Fitting an antibody to an AsnC family transcriptional regulator

This site on an AsnC family transcriptional regulator from Chromatiales poses a mixed chemical problem. Small nonpolar side chains lie among lysines, arginines and exposed backbone, so a binder must cover greasy surface without leaving polar groups stranded away from water. The binder here was an antibody Fv, mutated in steps from whichever design was the running best. Every structure and binding effect described below was computed, and none was measured.

Target sequence: MDTEELHLQVLRLLDDNPHLSQRQIAGELGLSVGKTNYAVRSVIERGWVKAQNFSHSPNKRRYLYRLTPAGVSEKAQLAYRHLQRKRAEHERLMQEIEQLRAEVEAADKTPAADDAPTRNPGQS

Starting antibody: VH: QLQLQESGPGLVKPSETLTLTCTVSGGSVSDLPSAWVWIRQPPGKGLEWIGHIINPRYISYNPSLKSRVTVSVDTSKNQFSLKLNSVAATDTALYYCARLLAEDGSDALDIWGQGTLVTVSS VL: QSALTQPASVSGSPGQSITISCTGTSSDIGDYNFVSWYQQHPGKAPELMIYKVSKRPSGVSDRFSGSKSGNTASLTISGLQAEDEADYYCSSSAFDDALVFGGGTKLTVL

Here is the predicted structure of the unmutated complex.
Amino acid sequence: MDTEELHLQVLRLLDDNPHLSQRQIAGELGLSVGKTNYAVRSVIERGWVKAQNFSHSPNKRRYLYRLTPAGVSEKAQLAYRHLQRKRAEHERLMQEIEQLRAEVEAADKTPAADDAPTRNPGQS
Amino acid sequence: QLQLQESGPGLVKPSETLTLTCTVSGGSVSDLPSAWVWIRQPPGKGLEWIGHIINPRYISYNPSLKSRVTVSVDTSKNQFSLKLNSVAATDTALYYCARLLAEDGSDALDIWGQGTLVTVSS
Amino acid sequence: QSALTQPASVSGSPGQSITISCTGTSSDIGDYNFVSWYQQHPGKAPELMIYKVSKRPSGVSDRFSGSKSGNTASLTISGLQAEDEADYYCSSSAFDDALVFGGGTKLTVL
Repeated sequence: MDTEELHLQVLRLLDDNPHLSQRQIAGELGLSVGKTNYAVRSVIERGWVKAQNFSHSPNKRRYLYRLTPAGVSEKAQLAYRHLQRKRAEHERLMQEIEQLRAEVEAADKTPAADDAPTRNPGQS
Repeated sequence: QLQLQESGPGLVKPSETLTLTCTVSGGSVSDLPSAWVWIRQPPGKGLEWIGHIINPRYISYNPSLKSRVTVSVDTSKNQFSLKLNSVAATDTALYYCARLLAEDGSDALDIWGQGTLVTVSS
Repeated sequence: QSALTQPASVSGSPGQSITISCTGTSSDIGDYNFVSWYQQHPGKAPELMIYKVSKRPSGVSDRFSGSKSGNTASLTISGLQAEDEADYYCSSSAFDDALVFGGGTKLTVL
């Protein structure tokens, strides 16, 4: 996961779930708690997220998260750039699928013998 | 260059609703990274934040005004608006619209309108 | 009342430096770096002078500087000029994105 994807996922998660613990955030992102801590601190240091400690509870320290206006803007810009990357990948994949389809169709139209050699259709 | 222009009535009767509109030129109300802000200043007094909007999901209001205030954006007219219900003499002020600069991780008001005086009287 | 406290007035002579203070809470100033300063001449809209505690927008003189220590932000104007005579407001954006202003400081250039 590149840095922009990570920032986008952190911003989305905190926007939708402002009360998560760092362990819960780590679970949602599939990351270590240490790497999650760096990612959350990064978005806070960049001014995209504010965190407020509200652990008046005797149990554990808890944070409430809120996207700043800059964070809302960054989330949208990251989503746009991520969409453009996904569109490019989709176009590459569509080209690969069409090439593979043509290879399969050519193989189906040229029966060579009754006992054709064992070939995997995806190996050309 | 982005410019902001307030418009609306100069006189409003007590208990009625004040509606102000800010027209954006040289840019779009849909452009990020911006938030659209209403500020007021009673004559001879300081600045008071009323509220701001980035988009319909991200709206913030001054808690002291929250029960009476609505801020909205009209993208087709490139405008954002303030509605303040049940006005009283204490709502007499110079009303400004402004842009909150969201770039560089800031909450600064970098562009202001000229201001429009609204008087609440008989 | 105003969440940010500023002196009502300050004065200085041309060429001097002056400092305007802005004191709030940890949730307004101490924990976050969203302090801005605005200059307002009579009959005019405010103008942004400093943001993010110490940054200057393009076109603002380097005679204007900002800093923060604990729960107090400061605007310093060096080399005072007659045109610096104005009202100055600090602002902060707290956790809940509430924008709060100080009460304003009238700067007189003697």

Residues are numbered sequentially along each chain, not by an antibody scheme. In the starting model, the heavy chain lay against target Pro69, Ala70 and Val72, while heavy Tyr58 hydrogen-bonded to target Asp15 and Lys75. The light chain gathered around target Lys50 and the neighbouring strands.

1. I'd call heavy L32H with light S93P a predicted loser for binding the target. Heavy Leu32 had only grazed target Ala76, whereas light Ser93, in CDR-L3, had hydrogen-bonded to target Lys50 through both backbone and side chain. Proline lacks a hydroxyl and restricts the backbone, so it may have disturbed that arrangement, but the design gave no reliable pose to inspect. The starting antibody remained the running best.

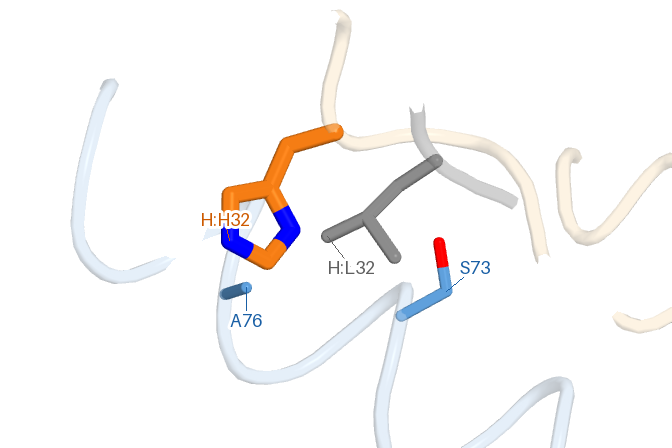
Heavy L32H is shown near target Ser73 and Ala76, with the old side chain gray, the new one orange and target residues blue. Throughout, dashed lines are the polar contacts of just the one model drawn; the text counts only contacts that most of the models share.

2. Seemingly, the design with heavy D107L and light S93F had a higher predicted affinity than the running best. In CDR-H3, heavy Asp107 had rested on target Pro69, and leucine covered Ala70 as well. Light Phe93 gave up the serine's side-chain hydrogen bond, kept the backbone one to target Lys50, and also reached Pro69. Elsewhere, the backbone of light Ser27 gained a hydrogen bond to target Lys50, and light Asp97 lost its salt bridge to target Arg66. Better nonpolar cover around the proline probably helped, though neither mutation was tested alone. Both were carried forward.

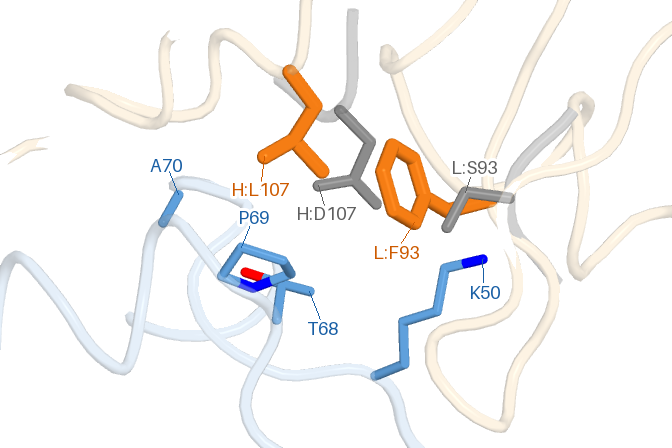
Heavy D107L and light S93F are shown with target Lys50, Thr68, Pro69 and Ala70.

3. Put simply, light F34S with light D97Y was predicted to make the antibody stick far less tightly. Light Phe34, in CDR-L1, had lain against target Gly47, Lys50 and Thr68, and light Asp97 against Pro69. Serine could hardly fill the space of a ring, and tyrosine may have been an awkward fit. With no trustworthy pose, the cause stayed uncertain, and both were dropped.

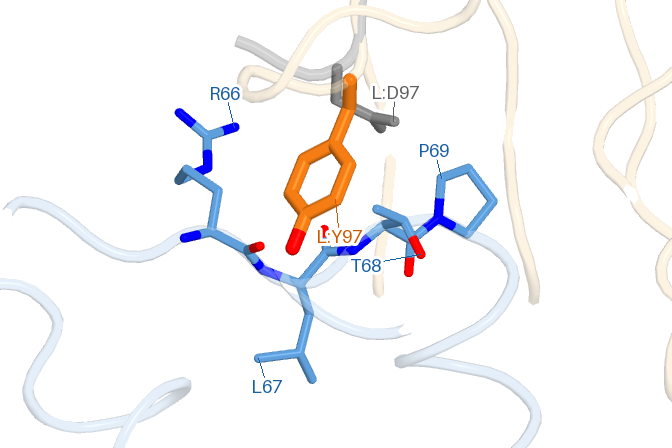
Light D97Y is laid onto the earlier design's pose beside target Arg66, Leu67, Thr68 and Pro69.

4. I'd call light A94T with light D97F a loser by a wide margin for predicted binding. Light Ala94 had brushed target Lys50, and light Asp97 had touched Pro69, but the new design could not be placed with confidence. A second setback with a ring at light 97 suggested that aromatics fit poorly there, although each came with another mutation. Neither change was kept.

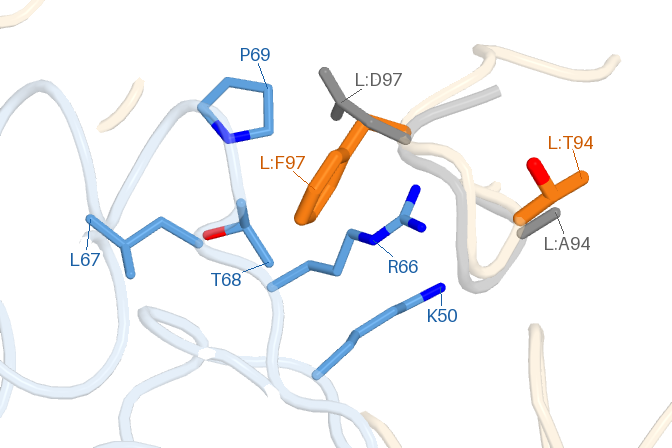
Light D97F and A94T are shown with target Lys50 and Arg66 through Pro69.

5. With heavy I54L and light A94Q, the modelled affinity seemed about the same as that of the running best. Heavy Ile54, in CDR-H2, had contacted target Pro69 and Val72, and leucine reached only Val72. Light Gln94 made a backbone hydrogen bond to target Lys50, while heavy Tyr58 lost its bond to target Lys75. The gains and losses may have cancelled, and the running best stood.

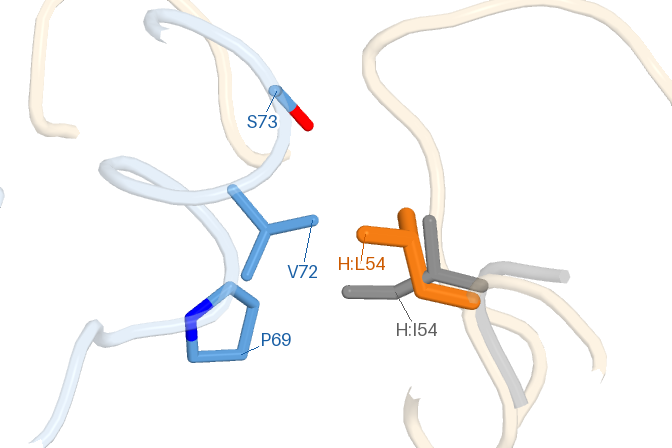
Heavy I54L is shown beside target Pro69, Val72 and Ser73.

6. Put simply, heavy Y58W and G105V with light S27N and F34Y greatly loosened the predicted hold on the target. No dependable pose emerged. Tryptophan removed the hydroxyl of heavy Tyr58, the residue that had bonded to target Asp15 and Lys75. Valine added bulk where heavy Gly105 had skimmed target Arg46, Gly47, Trp48 and Ala70, and both light mutations altered neighbours of target Lys50. Crowding was a plausible cause, but no single mutation could be blamed, and all were discarded.

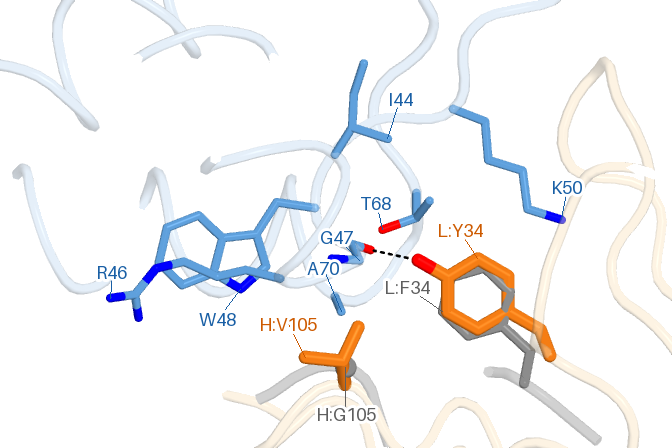
Light F34Y and heavy G105V are shown with target residues including Arg46, Gly47, Trp48, Lys50, Thr68 and Ala70.

7. I'd call heavy L109I with light D97R a predicted winner for binding the target. Heavy 109 made no lasting target contact before or after. Where light Asp97 had met only target Pro69, arginine stretched along Arg66, Leu67, Thr68 and Pro69 and hydrogen-bonded to the Leu67 backbone. Its long, flexible chain and donor-rich tip apparently outweighed both the like charge of target Arg66 and the loss of Pro69 packing by heavy Leu100 and Ala102. The contacts pointed to arginine, but an indirect effect of the isoleucine could not be excluded. Both joined the running best.

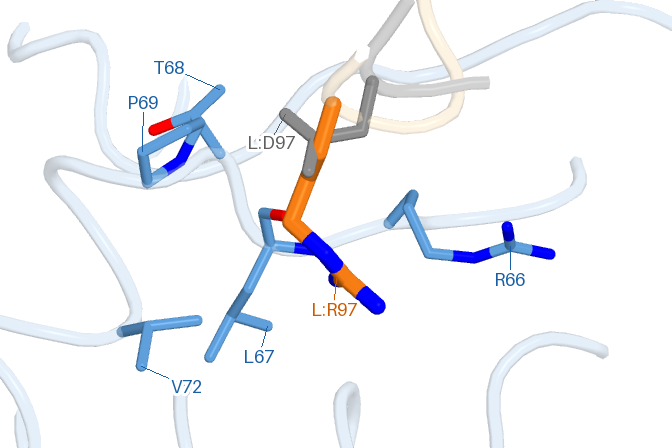
Light D97R is shown with target Arg66 through Pro69 and Val72.

8. Seemingly, heavy L32F with light Y32Q, F93Y and F95I left the computed affinity far below that of the running best. Heavy Leu32 had by now settled against target Ala76 and Gln77. Light Tyr32 had covered target Lys50 and bonded to the Ala51 backbone, light Phe93 had touched Pro69, and light Phe95 had spanned Lys50 to Gln52 and Leu64 to Arg66. Removing two rings from the strands may have been costly, though the pose was too uncertain to tell. None was retained.

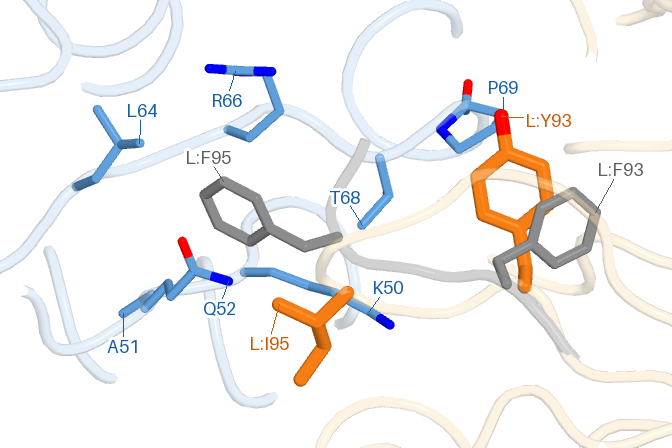
Light F95I and F93Y are laid onto the earlier design's pose near target Lys50, Ala51, Gln52, Leu64, Arg66, Thr68 and Pro69.

9. In plain terms, heavy P33S with light Y32I, F95Q and R97Q was expected to make the antibody stick much less tightly. Heavy Pro33 had made only glancing contact with target Ser73 and Gln77. The light mutations again removed the rings at 32 and 95, and also shortened the side chain that had reached target Leu67. These seemed the likelier causes, but no convincing pose was found, and the design was set aside.

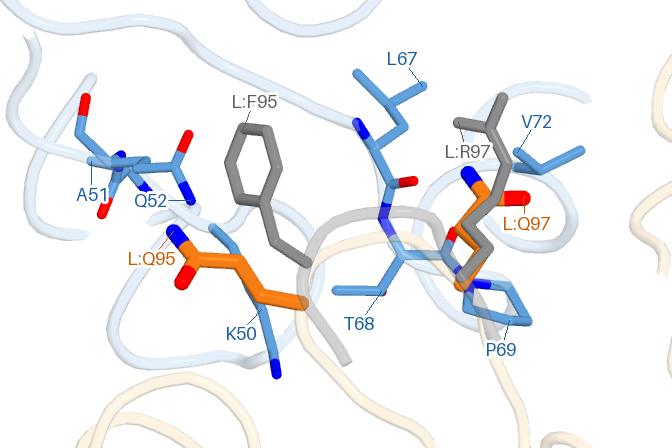
Light F95Q and R97Q are laid onto the earlier design's pose near target Lys50 through Gln52, Leu67 through Pro69, and Val72.

10. I'd call heavy N55V, P56L, L101M and A102T a winning set for predicted binding. Heavy Asn55 had scarcely met target Val72, whereas valine nestled against Ser73 and Ala76 on the same helix. Heavy Thr102 turned alanine's faint contacts into packing on target Ala70 and a hydrogen bond to Ser73, a pairing suited to its methyl and hydroxyl. Heavy 56 and 101 still had no steady contact. Heavy Pro33 gained packing on target Gln77, while light Arg97 lost its packing on Arg66. A closer fit to the helix probably explained the gain, and all four were carried forward.

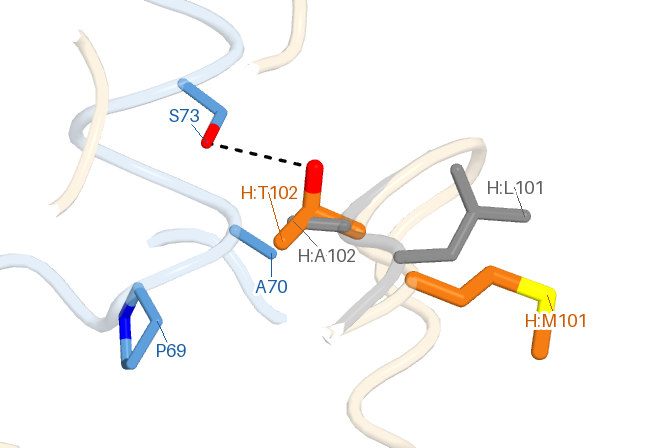
Heavy A102T and L101M are shown with target Pro69, Ala70 and Ser73.

11. The design with heavy L32D and L107F seemingly had a far lower predicted affinity than the running best. Aspartate put a charge where heavy Leu32 had contacted target Ala76 and Gln77, and phenylalanine enlarged the side chain over target Pro69 and Ala70. The cost of burying charge, crowding, or both could have been responsible, but no credible pose was available to decide. Both leucines stayed.

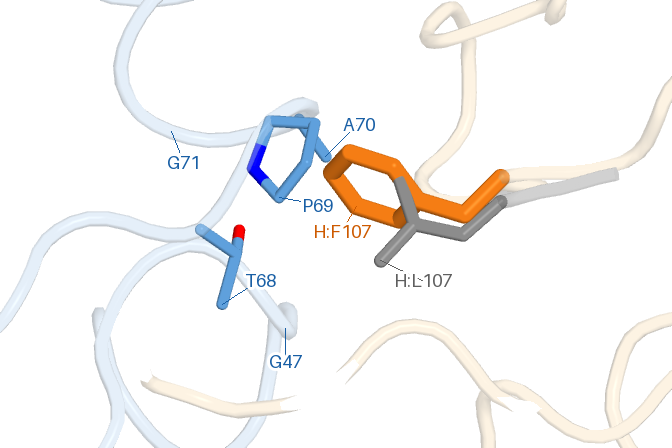
Heavy L107F is laid onto the earlier design's pose beside target Gly47 and Thr68 through Gly71.

12. Put simply, light F93T with F95D made the modelled binding much weaker. Light Thr93 kept only marginal contact with target Lys50 and Pro69. Light Asp95 formed a salt bridge to target Lys50 but gave up the ring's broad cover of the strands. Light Arg97 also lost packing on target Leu67 and Thr68, as did heavy Leu32 on Ala76. A charge pair was apparently poor compensation for so much lost surface, and both mutations were rejected.

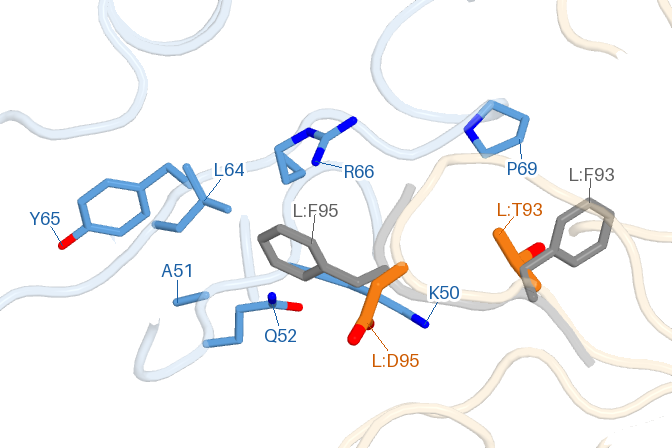
Light F95D and F93T are shown with target Lys50 through Gln52, Leu64 through Arg66, and Pro69.

13. I'd call heavy T102A with light Y32D a big loser for predicted binding. Returning heavy 102 to alanine removed its packing on target Ala70 and its bond to Ser73. Light Asp32 lost tyrosine's hold on target Lys50 and Ala51, and formed no steady contact despite its complementary charge. Light Asn33 gained a hydrogen bond to target Lys50, but heavy Pro33, heavy Val55 and light Phe34 each lost packing. Both mutations probably contributed, and neither was kept.

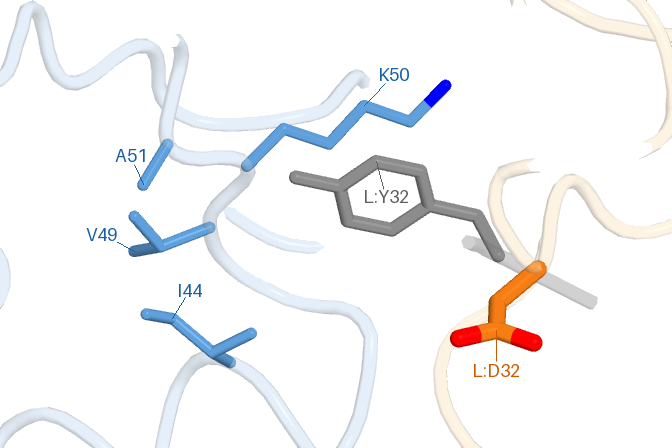
Light Y32D is shown with target Ile44, Val49, Lys50 and Ala51.

14. Seemingly, heavy P33L with light F95S gave a much lower computed affinity than the running best. Heavy Leu33 touched target Gln77 as proline had, although heavy Val55 lost its packing on Ser73. Light Ser95 kept none of phenylalanine's contacts across the strands. The missing ring was therefore the likelier cause, in keeping with every other design that replaced it. The running best was unchanged.

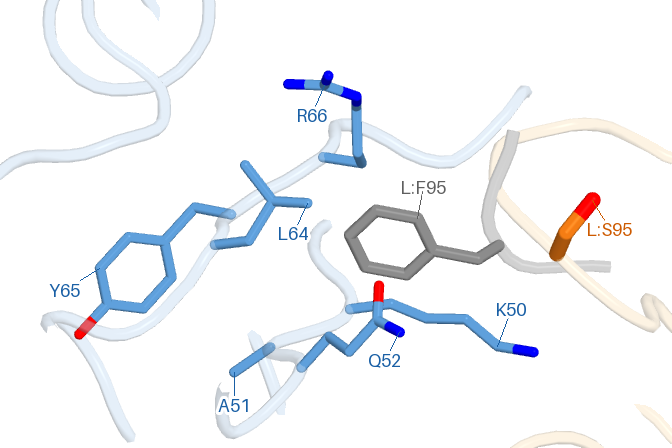
Light F95S is shown with target Lys50 through Gln52 and Leu64 through Arg66.

The best design overall was design 10, carrying heavy N55V, P56L, L101M, A102T, D107L and L109I with light S93F and D97R. It was predicted to bind far better than the starting antibody, and its modelled interface was moderately confident.

Final antibody: VH: QLQLQESGPGLVKPSETLTLTCTVSGGSVSDLPSAWVWIRQPPGKGLEWIGHIIVLRYISYNPSLKSRVTVSVDTSKNQFSLKLNSVAATDTALYYCARLMTEDGSLAIDIWGQGTLVTVSS VL: QSALTQPASVSGSPGQSITISCTGTSSDIGDYNFVSWYQQHPGKAPELMIYKVSKRPSGVSDRFSGSKSGNTASLTISGLQAEDEADYYCSSFAFDRALVFGGGTKLTVL

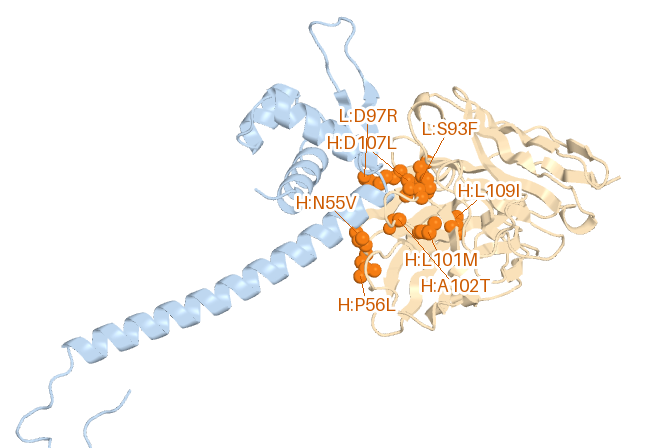
The whole final complex is shown with the target pale blue, the antibody pale orange and side chains that differ from the start as orange spheres.

Against this target, the predictions favor aromatic cover around target Lys50 and the strands, supplied by light Tyr32, Phe34 and Phe95. Around target Pro69, Ala70 and Val72 they favor nonpolar side chains, namely heavy Ile54, Leu100 and Leu107 and light Phe93. Further along the helix, heavy Leu32, Pro33 and Val55 provide compact packing. The favored polar residues pack and hydrogen-bond at once: heavy Tyr58 bonds to target Asp15 and Lys75, heavy Thr102 to Ser73, and light Arg97 to the Leu67 backbone.

The predictions disfavor trading the light-chain rings for small or acidic side chains, even beside a lysine. They also argue, less firmly, against rings at light 97 or heavy 107 and against replacing heavy Leu32. Because every design changed several residues together, each preference at a single position remains an inference.